Target, a NUDIX hydrolase from a Chloroflexota bacterium: MTEIDDLTPVATGNVVWGVTPLWLSCFLTGLHPPLELIVSVRAVLTAPNGGIFVFDDNGPHVLPGGRREGPEPLLDTLIREIGEEVGCSIDGPPRPLGFFELRNDGPRPEGHPYPYPRNYHVVFKATAGPVTRAPVDPNVHNGRFVSRDEALAMDLPWDERVFLEASSRERT

Starting design, an 82-residue minibinder: RERVFGEGENAFELIDAAYEQAEADFEAAAAEYGDDVDLEALIDYSFDQFVKKYPGLSPRTLASIRENIAWAQRYLLLRLRQ

Here is the predicted structure of the unmutated complex.
């Protein structure tokens, strides 16, 4: 899909995911990358009062969500992951914020294949419905809604900060 | 025809308009058919109405518009059936 090659990221940098060095690029757009290359769905999750969901996983994070299971629709991934990690439904259709690209310039990794050399994580803005059950994901700790200013004051991963900042755009 | 990513506010405004179209069309269809809405037909209808209102969009933008209409209307149908 050559149409993605025309997109200009707003932020880029080297990251290490597990033991794999990758080039991460953030894109702020309502457009989505090729569906077959999307491996993860995440959201900036807000409460109706404007609070931002944050959690701990070796430091603070603001993008709950996770990997797609097989070829499931993106909406199904998001609903399932938010239910598991937060214990709530989603209130209203999620709206796109953008996506990030992970590029592996090294050899193809062993084991479960990801799309290579690139894969995409799509990021939505979503509003939390009522929290009705305990979260069940053991890797999501201390999940809570905080003020936007509190979330921005945290030592967030730089790519997550990009999407948190984008989520506050005002309509005119 | 421009494909510059730095014009993202227009893409966001178009996506917002697509959601408004999708939500309005879904509400009208649900008022008539309840949860017996033909989702694929409604998506096609809303997409066709949107394209008439916003002519001249690139194929990449049109593909994204159709996907967002589909996401919104599928979500609304799932919620209605719950």
């Amino acid at each position: 899909m050559t149409e993605i090659d025309d997109l200009t990221p707003v932020a880029t940098g080297n990251v290490v995911w597990g033991v794999t060095p990758l080039w991460l690029s953030c894109f702020l757009t309502g457009l989505h990358p090729p569906l077959e290359l999307i491996v993860s769905v995440r959201a900036v999750l807000t409460a109706p009062n404007g609070g931002i969901f944050v959690f701990d996983d070796n430091g603070p994070h603001v993008l709950p969500g996770g990997r797609r299971e097989g070829p499931e629709p993106l909406l199904d991934t998001l609903i399932r992951e938010i239910g598991e990690e937060v214990g709530c439904s989603i209130d209203g259709p999620p709206r796109p914020l953008g996506f990030f690209e992970l590029r592996n310039d090294g050899p193809r990794p062993e084991g479960h294949p990801y799309p290579y050399p690139r894969n995409y994580h799509v990021v939505f803005k979503a509003t939390a419905g009522p929290v009705t059950r305990a979260p069940v994901d053991p890797n999501v700790h201390n999940g809570r809604f905080v003020s936007r200013d509190e979330a921005l004051a945290m030592d967030l991963p730089w790519d997550e900060r990009v999407f948190l900042e984008a989520s506050s755009r005002e309509r005119t | 025809r421009e494909r510059v990513f730095g014009e993202g506010e227009n893409a966001f405004e178009l996506i917002d308009a697509a959601y408004e179209q999708a939500e309005a069309d879904f509400e009208a269809a649900a008022a008539e058919y309840g949860d017996d809405v033909d989702l694929e037909a409604l998506i096609d209808y809303s997409f066709d109405q949107f394209v008439k209102k916003y002519p001249g969009l690139s194929p990449r933008t049109l593909a994204s518009i159709r996907e967002n209409i589909a996401w919104a209307q599928r979500y609304l149908l799932l919620r209605l059936r719950q």

The site combines the target's Leu28–His32 and Ile90–Leu97 segments, the helix around Leu75, and residues near the N-terminus. The binder meets it mainly through helices 1 and 3. All complexes described here are modeled, so both contacts and binding outcomes are predictions rather than measurements. Each round mutates the parent, meaning the best design so far, and is compared with it.

Round 1 introduces p.Ile15Val in binder helix 1, and the variant ranks higher, becoming the parent. Valine is one carbon smaller but still rests against target Gly30 and Pro96, while binder Arg74 gains a contact with target Leu75. The smaller side chain may let the helices settle more comfortably.

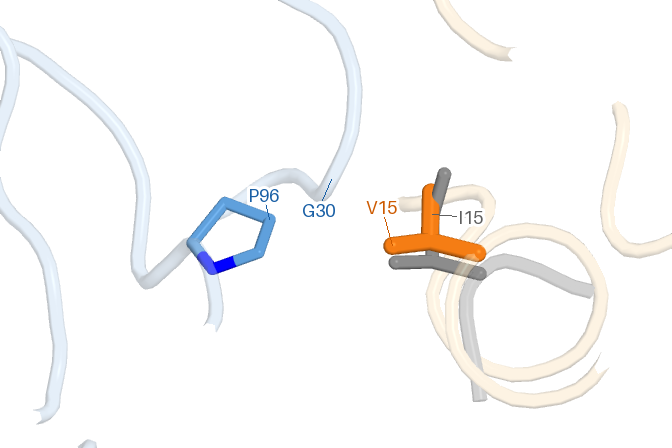
The p.Ile15Val mutation beside target Gly30 and Pro96, with the old side chain gray, the new one orange and target residues blue. Here and below, any dashes link polar atoms that lie close in one sampled model; the discussion ignores those that don't recur across predictions.

In round 2, p.Glu23Lys in helix 1 makes the design far less likely to bind, by the model. The parent's glutamate forms a salt bridge with target Arg95, whereas the variant cannot be placed reliably. Reversing the charge probably turns attraction into repulsion, and Glu23 stays.

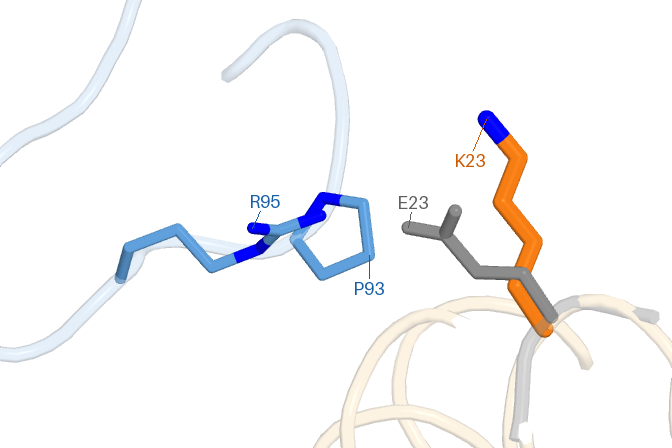
The p.Glu23Lys variant laid onto the parent's pose, near target Pro93 and Arg95.

Round 3 tests p.Ser64Phe in helix 3, which ranks far lower and is dropped. Serine lies against target Leu31, and with phenylalanine the model finds no convincing arrangement of the complex. There may be too little room here for an aromatic ring.

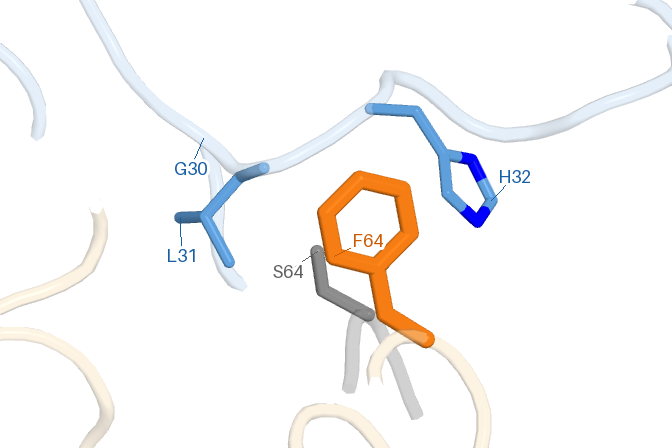
The p.Ser64Phe mutation with target Gly30, Leu31 and His32.

With p.Phe12Leu in helix 1, round 4 falls far below the parent. The phenylalanine ring spans target Leu28, Thr29, Gly30 and Leu97, but leucine reaches only Thr29 and Leu97. Binder Arg74 also loses target Leu75. Hydrophobic character alone seems insufficient without the ring's breadth, and Phe12 is retained.

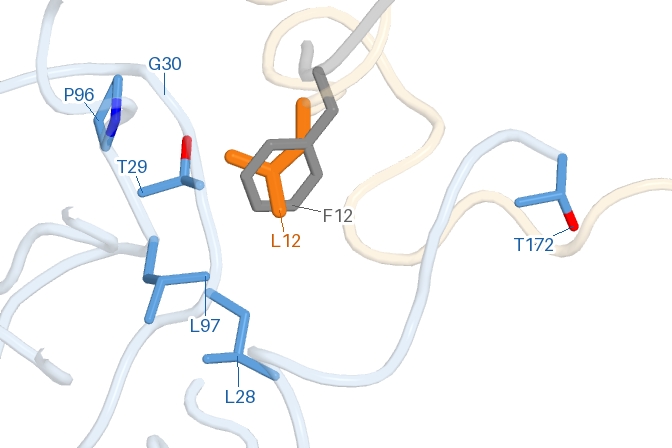
The p.Phe12Leu mutation among target Leu28, Thr29, Gly30 and Leu97.

Round 5 brings p.Arg60Ser to helix 3 and leaves the ranking essentially unchanged. Arginine lies against target Glu3; serine instead touches target Thr2 and hydrogen-bonds to the Glu3 backbone. The salt bridge from binder Glu23 to target Arg95 disappears, so gains and losses may cancel. The parent keeps Arg60.

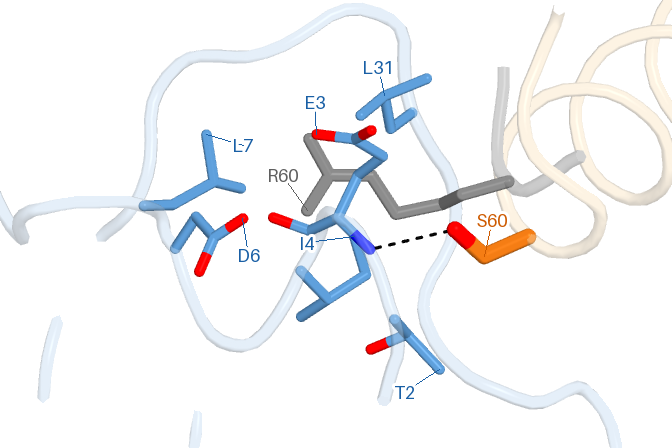
The p.Arg60Ser mutation near target Thr2, Glu3 and Leu7.

In round 6, p.Glu9Thr, in the loop before helix 1, ranks about level with the parent and is not adopted. Either residue only grazes target Leu7 and Thr29, while binder Arg60 shifts from target Glu3 to Thr2. This peripheral position appears to accept a neutral polar side chain.

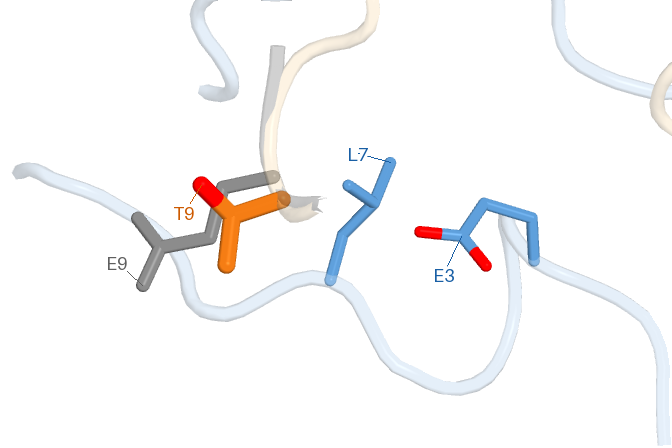
The p.Glu9Thr mutation with target Glu3 and Leu7.

Round 7 makes p.Tyr75Leu in helix 3, and predicted binding becomes far less likely. Tyrosine contacts target Leu75, Gly92 and Pro93 and hydrogen-bonds to the backbone of Ile90 and Gly92. Leucine keeps only the packing against Gly92 and Pro93. Its shorter reach and lack of a hydroxyl plausibly explain the drop, and the parent stands.

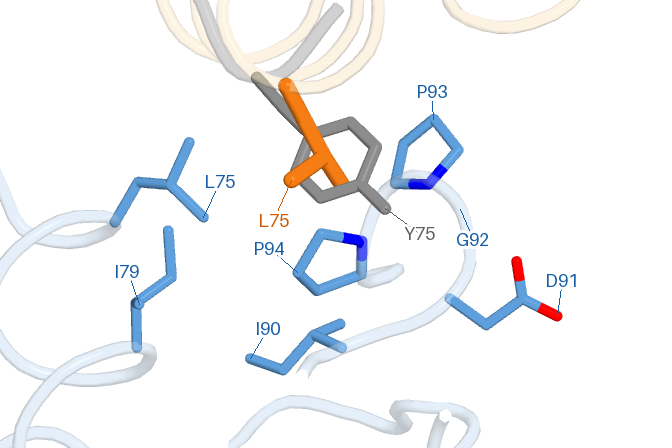
The p.Tyr75Leu mutation beside target Leu75, Ile90, Gly92 and Pro93.

The loop mutation of round 8, p.Glu9Ile, ranks lower and is set aside. Glutamate's glancing contacts with target Leu7 and Thr29 give way to no consistent contact, although binder Phe5 now meets target Leu31. Since threonine is tolerated, the loop may prefer a polar residue, but the contacts do not clearly explain the result.

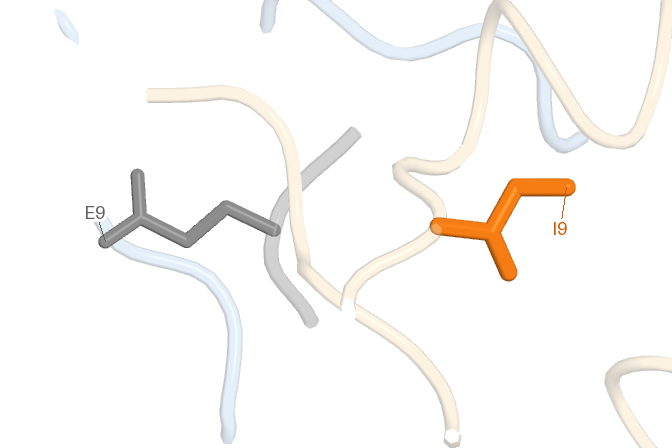
The p.Glu9Ile mutation, with the parent laid onto the new pose and no target residue close enough to draw.

Round 9 tries p.Tyr75Arg, which ranks far below the parent. Tyrosine's packing and its bonds to the backbone of target Ile90 and Gly92 have no identifiable replacement, because the variant's placement is uncertain. Arginine can donate hydrogen bonds, but a flexible, charged chain is presumably a poor substitute for a hydroxyl on a rigid ring. Tyr75 remains.

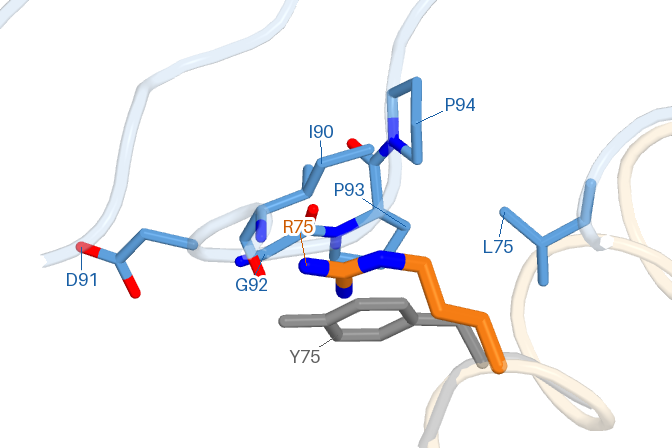
The p.Tyr75Arg variant laid onto the parent's pose, near target Ile90, Asp91, Gly92 and Pro93.

In round 10, p.Asn68His in helix 3 yields a design more likely to bind, by the model. Asparagine only brushes target Gly30 and Pro96. Histidine hydrogen-bonds to the Gly30 backbone and sits against target His32 and Pro96, suggesting that its polar ring fills underused space. This variant becomes the parent.

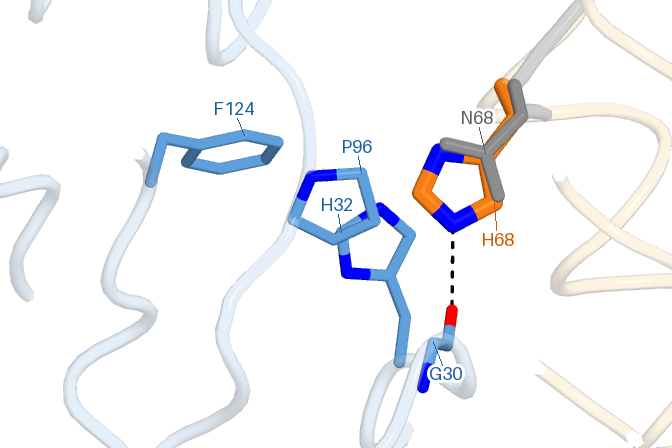
The p.Asn68His mutation among target Gly30, His32, Pro96 and Phe124.

Round 11 introduces p.Arg79Lys near the end of helix 3; it ranks higher and is carried forward. Arginine's salt bridge with target Asp91 is lost, and lysine finds no lasting partner on the target. Elsewhere, binder Trp71 gains a contact with target Val41. A small adjustment around the tryptophan may help, but the local contacts do not explain the gain.

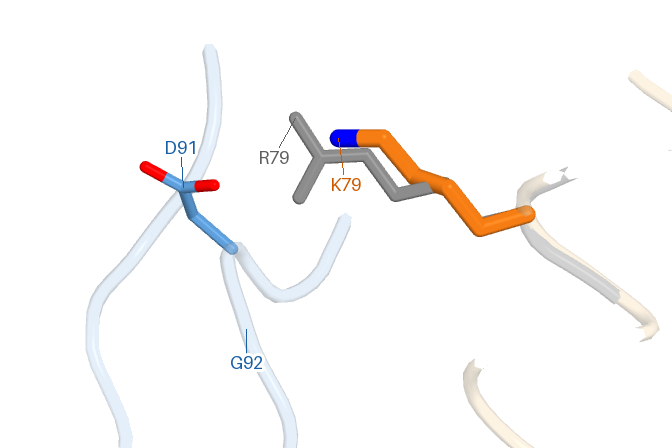
The p.Arg79Lys mutation near target Asp91 and Gly92.

With p.Tyr75Met, the round 12 design ranks far lower and is discarded. Methionine touches target Leu75, Ile90, Gly92 and Pro93 but lacks tyrosine's backbone hydrogen bonds. Binder Tyr19 and Ala72 gain contact with target Pro93, while binder His68, Trp71 and Arg74 lose target His32, Val41 and Pro73, respectively. Together with the leucine and arginine results, this suggests a need for precisely placed hydrogen bonds as well as packing.

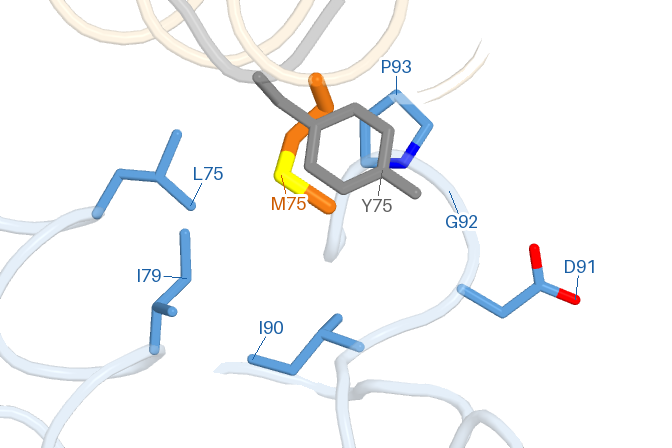
The p.Tyr75Met mutation beside target Leu75, Ile90, Gly92 and Pro93.

Round 13 tests p.Glu23Arg, and the model judges binding far less likely. The mutation removes the carboxylate that pairs with target Arg95, and no dependable binding mode emerges. As with lysine, a positive charge facing that arginine is the probable cause. The parent is unchanged.

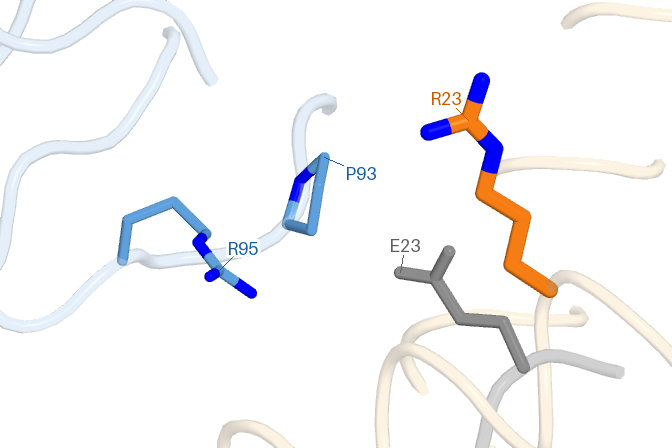
The p.Glu23Arg variant laid onto the parent's pose, near target Pro93 and Arg95.

In round 14, p.Arg60Glu ranks far lower and is not kept. In the current parent, arginine contacts target Glu3 and Leu7 and forms a salt bridge with Glu3. Glutamate touches target Thr2 and Glu3 and bonds to the Glu3 backbone, but brings like charges together. Binder Trp71 also loses target Val41, Leu78 and its hydrogen bond to the Pro94 backbone, though binder Tyr19 gains target Pro93. Since serine is tolerated in an earlier parent, the added negative charge probably matters more than the missing arginine.

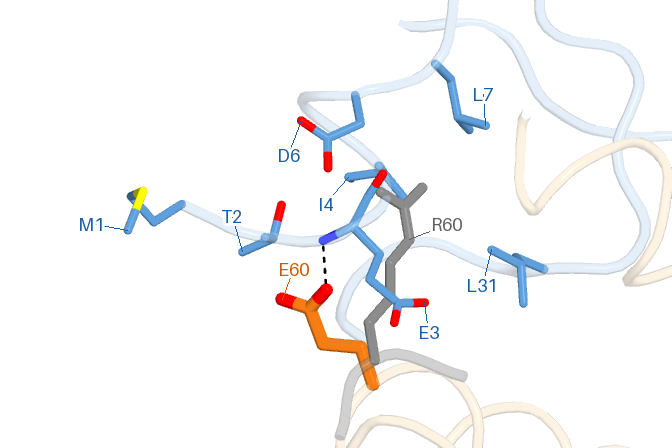
The p.Arg60Glu mutation near target Thr2, Glu3 and Leu7.

Round 15 makes p.Arg74Lys in helix 3, leaving the design far less likely to bind, by the model. Lysine preserves the salt bridge with target Asp76 but not arginine's contacts with target Pro73 and Leu75, and binder Trp71 loses target Val41. Arginine's broad guanidinium group seems to supply shape as well as charge, and Arg74 stays.

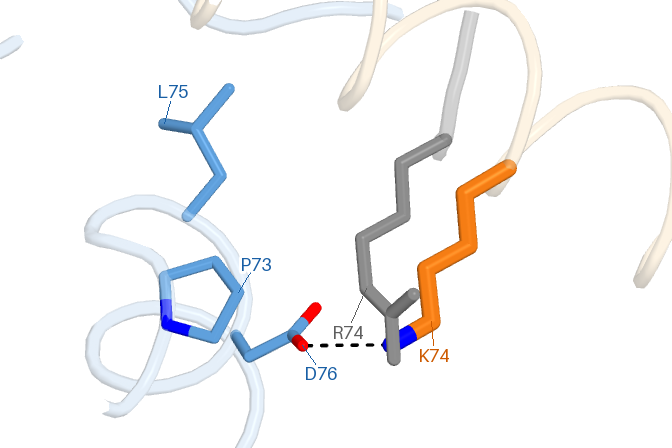
The p.Arg74Lys mutation with target Pro73, Leu75 and Asp76.

The best design overall is that of round 11, p.Ile15Val + p.Asn68His + p.Arg79Lys. It ranks far higher than the starting design, and its interface is predicted with confidence.

Final design: RERVFGEGENAFELVDAAYEQAEADFEAAAAEYGDDVDLEALIDYSFDQFVKKYPGLSPRTLASIREHIAWAQRYLLLKLRQ

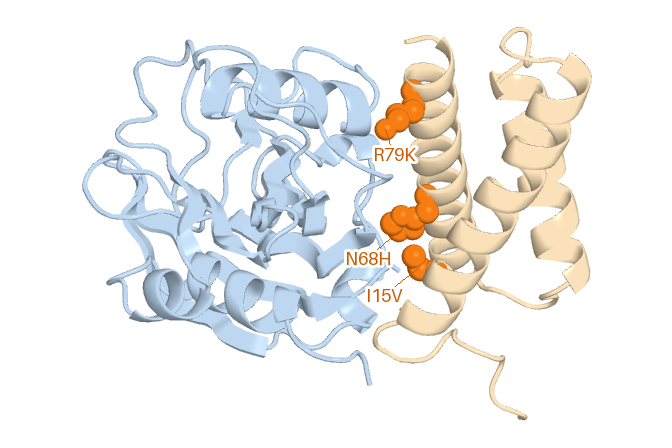
The final complex, with the target pale blue, the binder pale orange and the side chains that differ from the start as orange spheres.

On binder helix 1, the predictions favor a broad aromatic ring at position 12, compact valine at 15 and an acidic residue at 23 facing target Arg95. On helix 3, they favor a small residue at 64, histidine at 68 to reach the target Gly30 backbone, arginine at 74 for both packing and charge pairing, and tyrosine at 75 to bond with the backbone of target Ile90 and Gly92. Lysine is preferred to arginine at 79, where a salt bridge appears dispensable. Binder Asp16, Tyr19 and Trp71 also carry the modeled interface, the tryptophan within a hydrophobic patch, although none is tested by mutation.

The predictions disfavor binders with positive charge at 23, negative charge at 60, a bulky ring at 64 and, less strongly, isoleucine at 9. They also weigh against replacements at 12, 74 and 75 that keep hydrophobicity or charge but give up the original shape or hydrogen bonds.